The target is the bacterial phospholipase C C-terminal domain-containing protein from Chryseobacterium.

Target sequence, possibly a single domain of the protein: MKPPILQTHHYLVNIENNEISMMNFKNSEVDLIVYDKNAFNTKNYYFSYKLHSNDKLTHPISFGTYSYEIIGINGFVRKFKGKKKPEIEVILTNTSSKDEIKIELHNIPDENYTISLENLYEKTKKEIKSASSKYDTVINLEKTKGWYDIKIKTENNSWHFAGRTEH

Starting minibinder: MSEEEINKIVEEVVKEMVDYAEKNPFDSLDEDEELAERFAKKIVKKAKLEEMLERKVKYFVLSFLAGKDIMGQEKALEILLEMMKYV

The predicted pose of the binder on its target:
């Protein structure tokens, strides 16, 4: 029995270039709902996106205080909140393994800049310290059978990634 | 516990959750994660599942709440029941 060689995430949702980027790598359609929690009780409260295989769609972010929640049908959750435009970029990406996810941080300021990473399934929390403007880490999901629940926080911003790799 | 027994529990708790949200609309609209957590704990307790599964079930319930808004309660419930097979 050979290990899977396919990407383990069916879709990626991240903040990129001041937009919520949604990408579908599944062979089938994916429905994602984007809630703008600051637009509650307005016609702009939520938007439904249907992504065909290999689609990439974006949703603009209105900075200032922002609070977005992106929900898929199978326990997929992204929450992006902040008091201002983020200073760093936080990206969840695939690896070659269905039992892993990768968290990448970019544009980390040179000075003392507090970044925490909390793994809610493992019940761990650590401060990230980096000598460079980049930091990445791979999170093992074997014990949770592909489930992940990760919160990354700075003074003014938070990124919450929950879901399950391919199953 | 059998899949059928778990399904009945989920259906019962979902009905209770929807009834609660209809009676308390101000509580449910900004607090969907808290609502999902509350009823996920109830499902896990009634189904006698391990407490470690609460977080997974919470996210399935949150997906149900979102799905109810775009595809209707019946279809969203079908999806929730399917997801519960893989906890």
């Amino acid at each position: 029995m050979k290990p899977p060689i396919l990407q383990t995430h069916h879709y990626l949702v991240n903040i990129e270039n001041n937009e919520i980027s949604m990408m579908n790598f599944k062979n089938s359609e994916v429905d994602l709902i984007v809630y703008d929690k600051n637009a509650f009780n307005t016609k702009n409260y939520y938007f439904s996106y249907k992504l065909h295989s290999n689609d990439k769609l974006t949703h603009p972010i209105s900075f200032g205080t922002y609070s977005y929640e992106i929900i898929g049908i199978n326990g997929f959750v992204r929450k992006f909140k902040g008091k201002k435009k983020p200073e760093i970029e936080v990206i969840l990406t695939n690896t070659s393994s269905k039992d892993e996810i990768k968290i990448e941080l970019h544009n980390i300021p040179d000075e003392n800049y507090t970044i925490s990473l909390e793994n809610l399934y493992e019940k761990t929390k650590k401060e990230i310290k980096s000598a460079s403007s980049k930091y990445d880490t791979v999170i093992n999901l074997e014990k949770t059978k592909g489930w992940y629940d990760i919160k990354i926080k700075t003074e003014n911003n938070s990124w919450h990634f929950a879901g399950r790799t391919e199953h | 516990m059998s899949e059928e027994e778990i399904n009945k529990i989920v259906e019962e708790v979902v009905k209770e959750m929807v009834d609660y949200a209809e009676k308390n609309p101000f509580d449910s609209l900004d607090e969907d994660e808290e609502l999902a957590e509350r009823f996920a704990k109830k499902i896990v307790k009634k189904a006698k599942l391990e407490e470690m599964l609460e977080r997974k079930v919470k996210y399935f319930v949150l997906s149900f709440l979102a799905g109810k808004d775009i595809m209707g309660q019946e279809k969203a419930l079908e999806i929730l029941l399917e997801m519960m097979k893989y906890v």

All structures and binding effects described here are computed predictions, not measurements.

## Mutant 1: position 75

With lysine 75 changed to glutamate, the binder is expected to bind far less tightly. Lys75, in the binder's helix 4, has no steady contact with the target, and the mutant cannot be placed with confidence, so contacts do not explain the cost of this charge reversal. The starting design remains the parent, the best design so far and the basis of the next mutant.

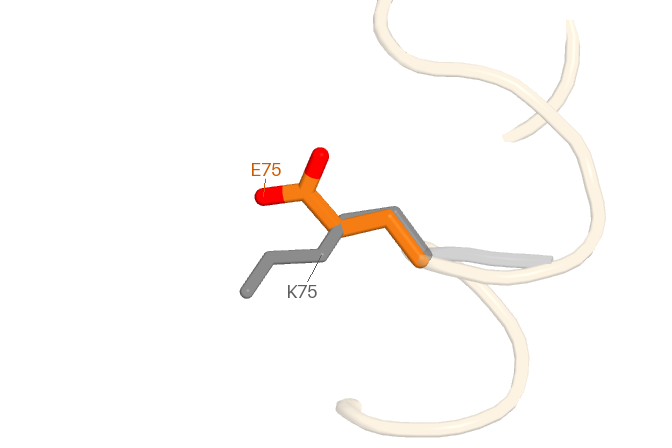
Lysine 75 to glutamate, overlaid on the parent's pose, with the old side chain gray, the new one orange and no target residue (blue in close-ups) near enough to draw. Throughout, dashed lines are the polar contacts of just the one model drawn; some don't hold up in repeat predictions, and the text doesn't count them.

## Mutant 2: position 59

The complex between the target and the tyrosine 59 to histidine mutant is predicted to be weaker than the parent's. From helix 3, Tyr59 lies against the target's Gly75, Val77, Asp149 and Ala162 and hydrogen bonds to its Asp149 and His160. The shorter histidine may be unable to span these partners, though the mutant has no reliable pose to confirm this. Tyrosine stays.

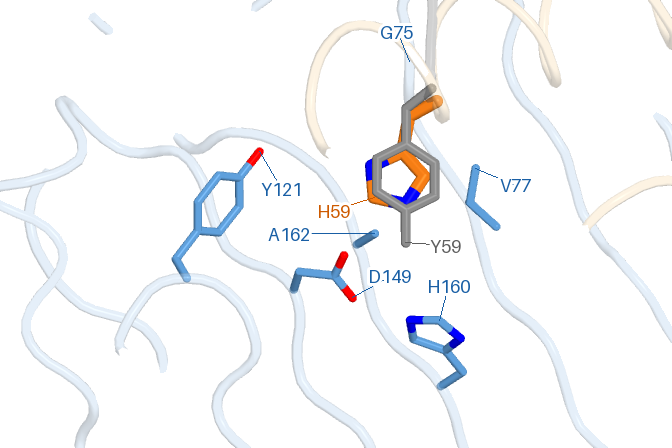
Tyrosine 59 to histidine, among target residues Gly75, Val77, Asp149, His160 and Ala162.

## Mutant 3: positions 62 and 70

The mutant combining leucine 62 to proline with isoleucine 70 to glutamate is predicted to bind much worse. Both positions are in helix 3, where Leu62 covers the target's Ile71 and Val77, and Ile70 meets its Ile33. No trustworthy pose emerges. Proline tends to break helices and glutamate suits a hydrophobic partner poorly, so either could be responsible. Neither is kept.

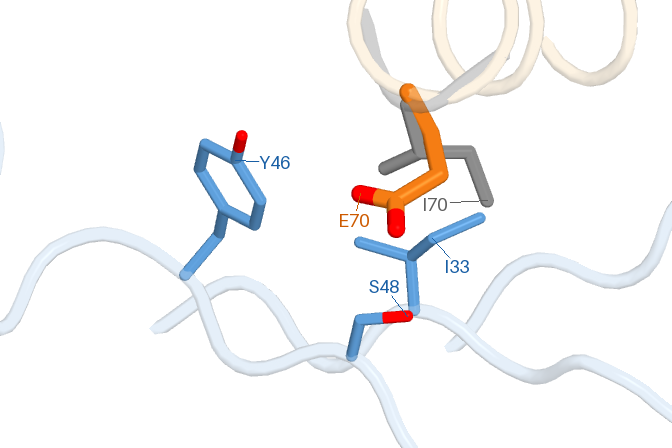
Isoleucine 70 to glutamate, overlaid on the parent's pose, with target residues Ile33, Tyr46 and Ser48.

## Mutant 4: positions 56 and 79

With lysine 56 changed to alanine and isoleucine 79 to asparagine, the binder is expected to bind more tightly. Lys56, in helix 3, rests on the target's Tyr121 and Trp147. Alanine keeps the tryptophan contact and makes a backbone hydrogen bond with the tyrosine, while the binder's Met52 gains contact with target Thr144. Position 79, in helix 4, only grazes target Ile73 before and after.

A smaller residue at 56 may let the helix settle against the aromatic rings, but neither replacement is tested alone. Both pass into the new parent.

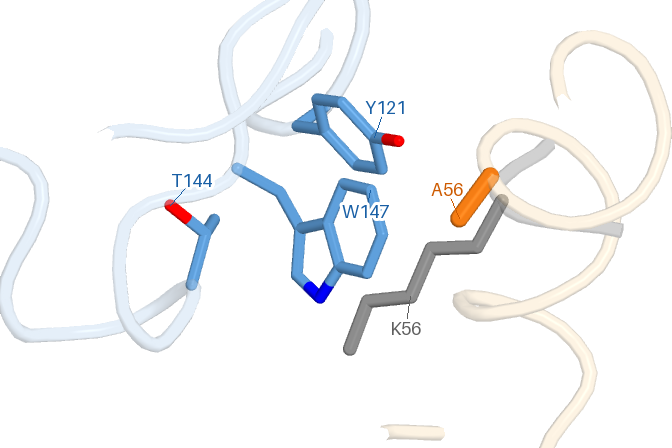
Lysine 56 to alanine, beside target residues Tyr121, Thr144 and Trp147.

## Mutant 5: position 27

Changing aspartate 27 to lysine gives a modelled complex weaker than the parent's. The binder's Asp27, in a loop, brushes target Phe40, whereas lysine finds no lasting partner and the pose shifts. The binder's Asp30 and Glu50 gain salt bridges to target Lys37 and Lys145, respectively, but its Phe26 leaves target Phe40 and its Leu29 lets go of target Lys37. The new charge pairs apparently do not repay those losses, and the parent is unchanged.

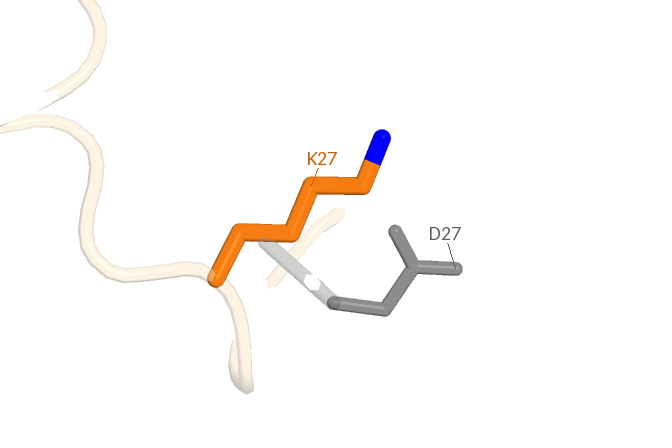
Aspartate 27 to lysine, with the parent overlaid on the new pose and no target residue near enough to draw.

## Mutant 6: position 32

The aspartate 32 to methionine mutant is predicted to bind the target better. Asp32, in helix 2, forms a salt bridge with the target's Lys37 but also sits near its like-charged Glu69. Methionine has neither interaction and only skims target Tyr35.

Nearby, the binder's Asp27 and Ser28 take over from Phe26 against target Phe40, and its Leu29 gains target Tyr35. Hydrogen bonds from binder Leu29 to target Lys37 and from binder Tyr59 to target His160 disappear. Relief of repulsion and the repacking plausibly outweigh the lost bonds. This mutant becomes the parent.

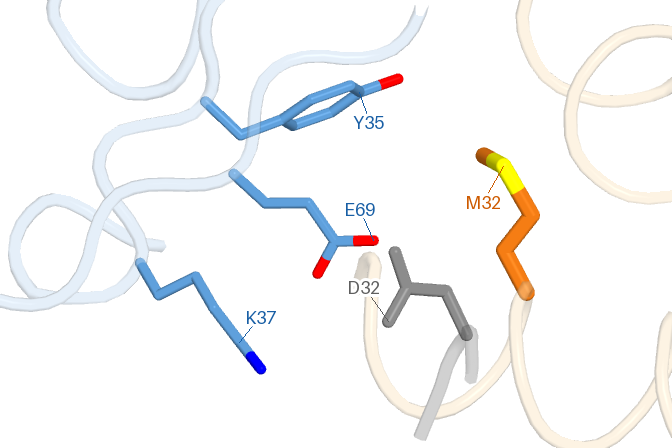
Aspartate 32 to methionine, near target residues Tyr35, Lys37 and Glu69.

## Mutant 7: positions 33 and 62

With glutamate 33 changed to arginine and leucine 62 to lysine, the binder is expected to bind less tightly. In helix 2, Arg33 escapes the repulsion from target Glu69, but gives up a salt bridge to target Lys79 and finds no steady substitute. The binder's Lys62 still touches target Ile71 and pairs with Glu69, yet it also approaches the positive Lys79. With opposite target charges side by side, attraction to one seems to bring repulsion from the other. Both replacements are dropped.

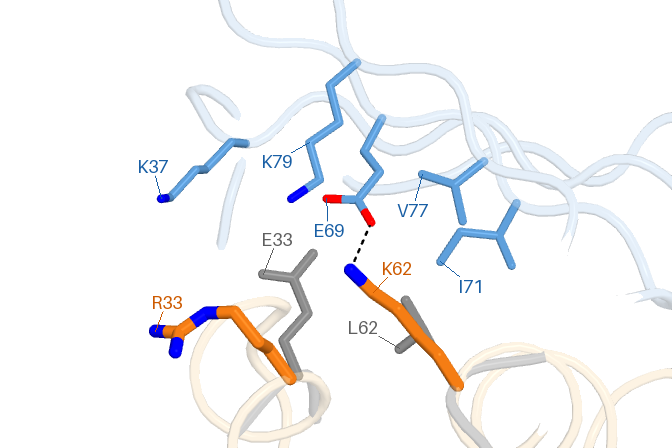
Leucine 62 to lysine and glutamate 33 to arginine, with target residues Lys37, Glu69, Ile71, Val77 and Lys79.

## Mutant 8: positions 63 and 66

Changing serine 63 to methionine and alanine 66 to serine gives a complex predicted to be far weaker than the parent's. Ser63, in helix 3, hydrogen bonds to the target backbone at Gly72 and Gly75. Methionine has no hydroxyl and instead lies on target Ile71 and Ile73. Binder position 66 trades target Ile71 for packing and a backbone hydrogen bond with target Tyr35.

Although the binder's Tyr86 gains a backbone hydrogen bond with target Arg164, its residues 27 to 29 lose contacts with target Phe40 and Tyr45. Bulk at 63 may unseat the binder, but Ser66 could share the blame. The parent stands.

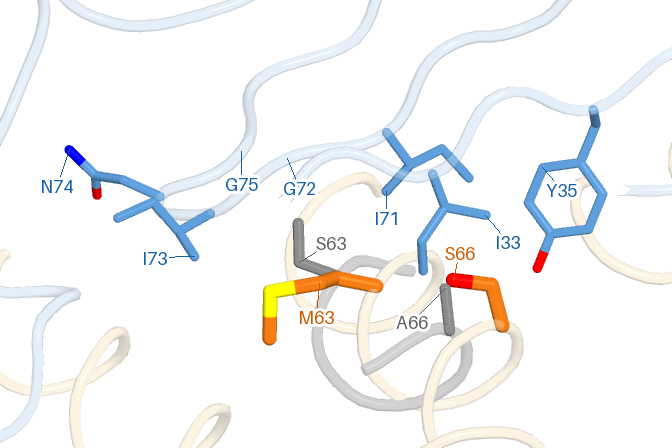
Serine 63 to methionine and alanine 66 to serine, with target residues Tyr35 and Ile71 through Gly75.

## Mutant 9: position 59

On the current parent, the tyrosine 59 to histidine mutant is predicted to bind about equally well. Histidine keeps the target's Gly75 and Val77 but loses its Asp149 and Ala162, and binder Met83 leaves target Trp147. The same replacement was harmful in the starting design. Tyrosine may matter less now that its hydrogen bond to target His160 is already gone, a reminder that an effect can depend on the surrounding sequence. Tyr59 is retained.

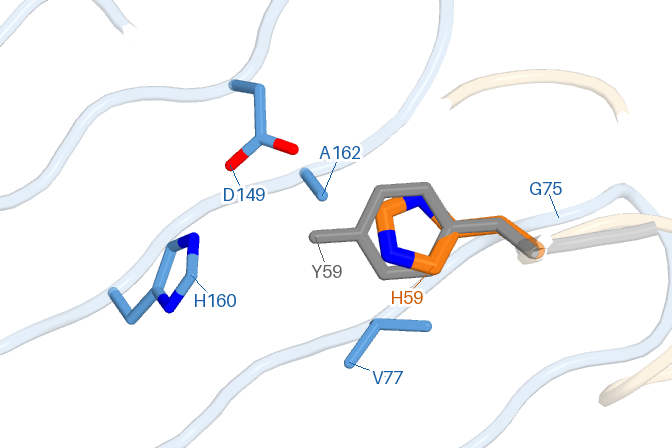
Tyrosine 59 to histidine, with target residues Gly75, Val77, Asp149, His160 and Ala162.

## Mutant 10: positions 52 and 62

With methionine 52 changed to alanine and leucine 62 to arginine, the binder is expected to bind far less tightly. In helix 3, Ala52 loses methionine's contact with target Thr144 and scarcely reaches target Tyr121. Arg62 gives up the target's Ile71 for a salt bridge to its Glu69, again close to its Lys79. Binder Asp27 and Ser28 also leave target Phe40, and binder Met83 leaves target Trp147. Lost packing probably outweighs the salt bridge, and neither replacement is carried forward.

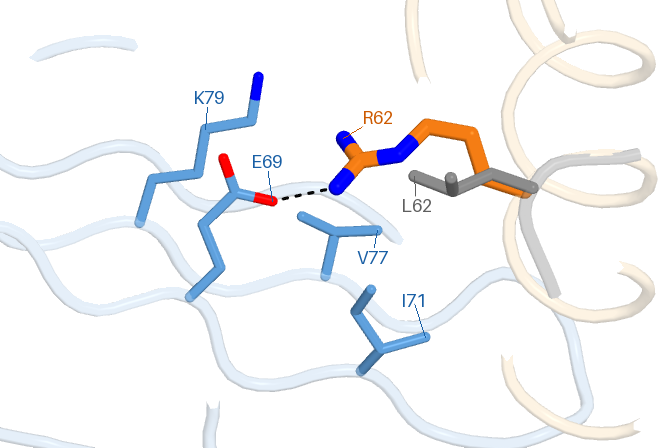
Leucine 62 to arginine, among target residues Glu69, Ile71, Val77 and Lys79.

## Mutant 11: position 53

The complex with the leucine 53 to phenylalanine mutant is computed to be tighter than the parent's. Leu53, in helix 3, has no consistent partner on the target. Phenylalanine reaches the target's Thr144, Lys145 and Trp147, and the binder's terminal Val87 adds a backbone hydrogen bond with that lysine. The broad ring appears to extend the interface without sacrificing existing contacts. Phe53 joins the parent.

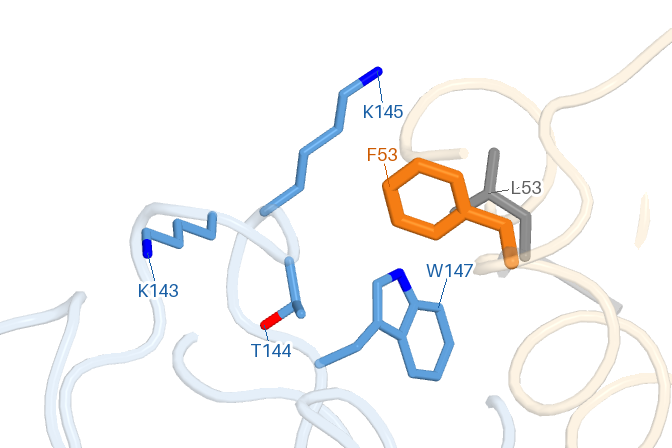
Leucine 53 to phenylalanine, beside target residues Lys143, Thr144, Lys145 and Trp147.

## Mutant 12: position 59

The tyrosine 59 to arginine mutant is predicted to bind worse. Arginine preserves packing with the target's Gly75, Val77 and Ala162 and forms a salt bridge to its Asp149. However, it brings positive charge near target Lys79, and binder Phe53 slips off target Thr144. This partly hydrophobic patch seems better served by a neutral ring, so the parent keeps tyrosine.

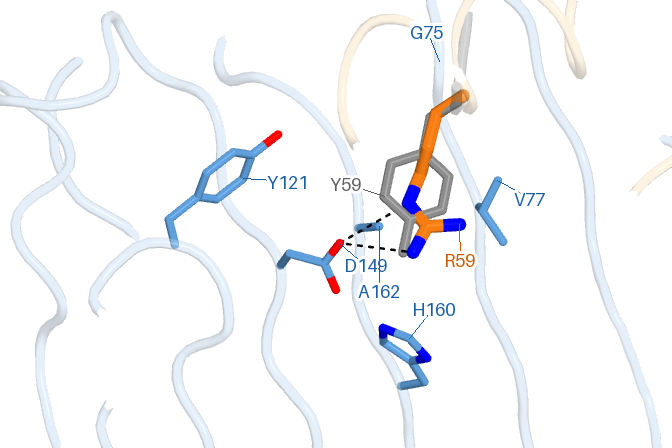
Tyrosine 59 to arginine, with target residues Gly75, Val77, Asp149 and Ala162.

## Mutant 13: positions 60 and 67

With phenylalanine 60 changed to glycine and glycine 67 to leucine, the binder is expected to bind more tightly. The pair moves bulk along helix 3. Position 60 loses its packing against target Trp147 and just grazes target Gly75, while position 67, previously without a steady partner, now covers the target's Ile33, Gly72 and Ile73. The binder's Met71 also gains target Ile73, and its Val87 gains target Trp147.

The added hydrophobic contact plausibly more than offsets the missing ring, though the separate effects are unknown. Both replacements enter the parent.

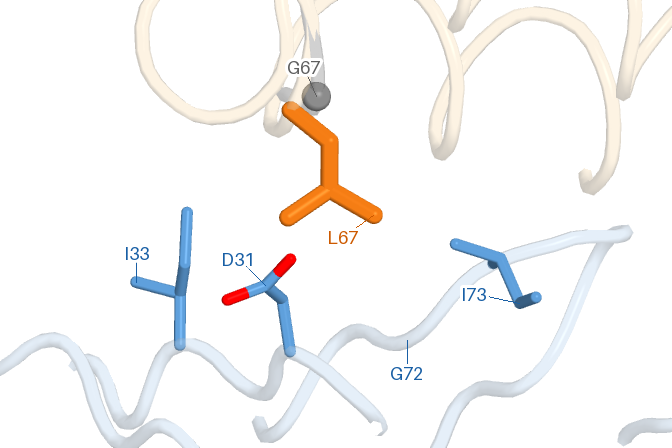
Glycine 67 to leucine, with target residues Asp31, Ile33, Gly72 and Ile73.

## Mutant 14: positions 62 and 63

Changing leucine 62 to asparagine and serine 63 to threonine gives a modelled complex weaker than the parent's. The polar Asn62 only brushes target Ile71 and its neighbours. Thr63 keeps the hydrogen bond to the target backbone at Gly75 but loses the one at Gly72, and binder residues 27 to 29 lose contacts with target Phe40 and Tyr45. Poorer hydrophobic cover, crowding by threonine's extra methyl group, or both may be the cause. The parent is kept.

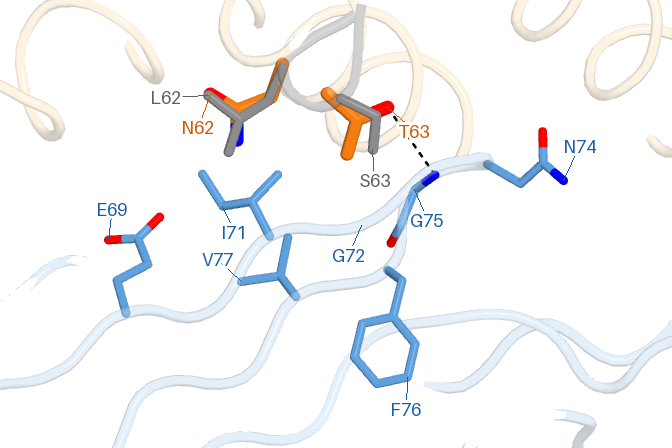
Serine 63 to threonine and leucine 62 to asparagine, with target residues Glu69, Ile71, Gly72, Gly75 and Val77.

## Mutant 15: positions 67 and 86

The mutant combining leucine 67 to phenylalanine with tyrosine 86 to serine is predicted to bind about as well as the parent. Phe67 keeps leucine's partners and adds the target's Asp31, Leu32 and Ile71. In helix 4, Ser86 preserves tyrosine's contacts with target Trp147 and Arg164 and adds a hydrogen bond to the latter. Packing is lost between binder Met71 and target Ile73, and between binder Arg55 and target Asp149. Gains and losses may cancel, and neither replacement is adopted.

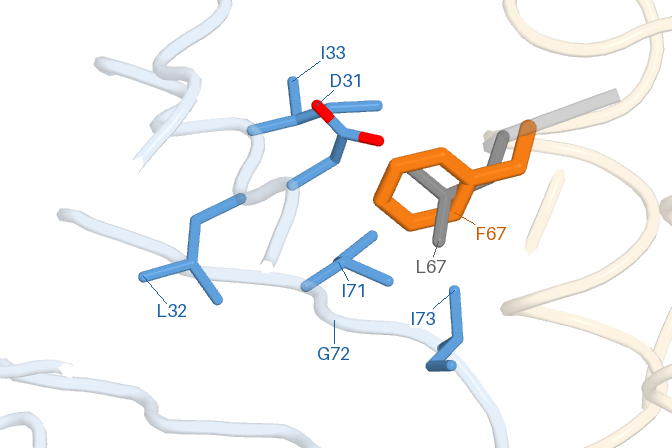
Leucine 67 to phenylalanine, with target residues Asp31 through Ile33 and Ile71 through Ile73.

## Mutant 16: position 55

With arginine 55 changed to tyrosine, the binder is expected to bind about as tightly. Either side chain reaches from helix 3 to the target's Leu120 and Tyr121. Tyrosine forfeits the salt bridge to target Asp149, which also loses its contacts with binder Tyr59. This suggests that packing at 55 can serve without the charge. Arg55 stays.

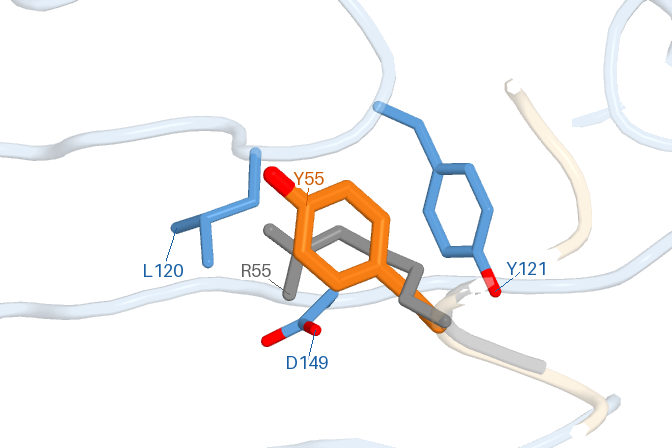
Arginine 55 to tyrosine, beside target residues Leu120, Tyr121 and Asp149.

## The resulting design

The best design overall is mutant 13, predicted to bind far more tightly than the start and with a confidently modelled interface. It carries aspartate 32 to methionine, leucine 53 to phenylalanine, lysine 56 to alanine, phenylalanine 60 to glycine, glycine 67 to leucine and isoleucine 79 to asparagine.

Final sequence: MSEEEINKIVEEVVKEMVDYAEKNPFDSLDEMEELAERFAKKIVKKAKLEEMFERAVKYGVLSFLALKDIMGQEKALENLLEMMKYV

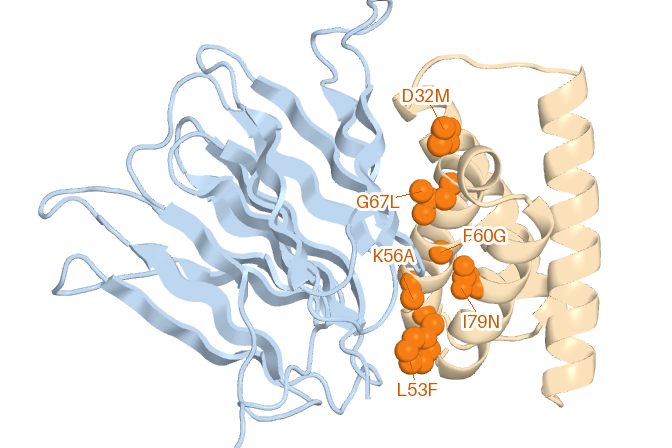
The whole final complex, with the target pale blue, the binder pale orange and the side chains that differ from the start as orange spheres.

## What this target wants

The predictions favor an interface carried by the binder's helix 3, with hydrophobic side chains toward both ends. Phenylalanine at 53 suits the target's Thr144, Lys145 and Trp147, while leucine or phenylalanine at 67 covers its Ile33 and Ile73. Between them, they favor a large residue at 55, tyrosine at 59, leucine at 62 over target Ile71, and a small serine at 63 that hydrogen bonds to the target backbone. Alanine at 56 also fits, although the evidence at 56, 62, 63 and 67 comes only from paired replacements. On the flanks, binder residues 27 to 29 hold the target around Phe40, and the binder's C-terminal end meets target Trp147.

Near the target's mixed charges at Lys37, Glu69 and Lys79, the predictions prefer neutral methionine to aspartate at binder position 32. They disfavor designs with a positive charge at 59 or 62, even when it forms a salt bridge, and those with proline in helix 3 or a larger residue at 63. They also count against charge reversals at binder positions 27 and 75, although those residues have little or no contact with the target.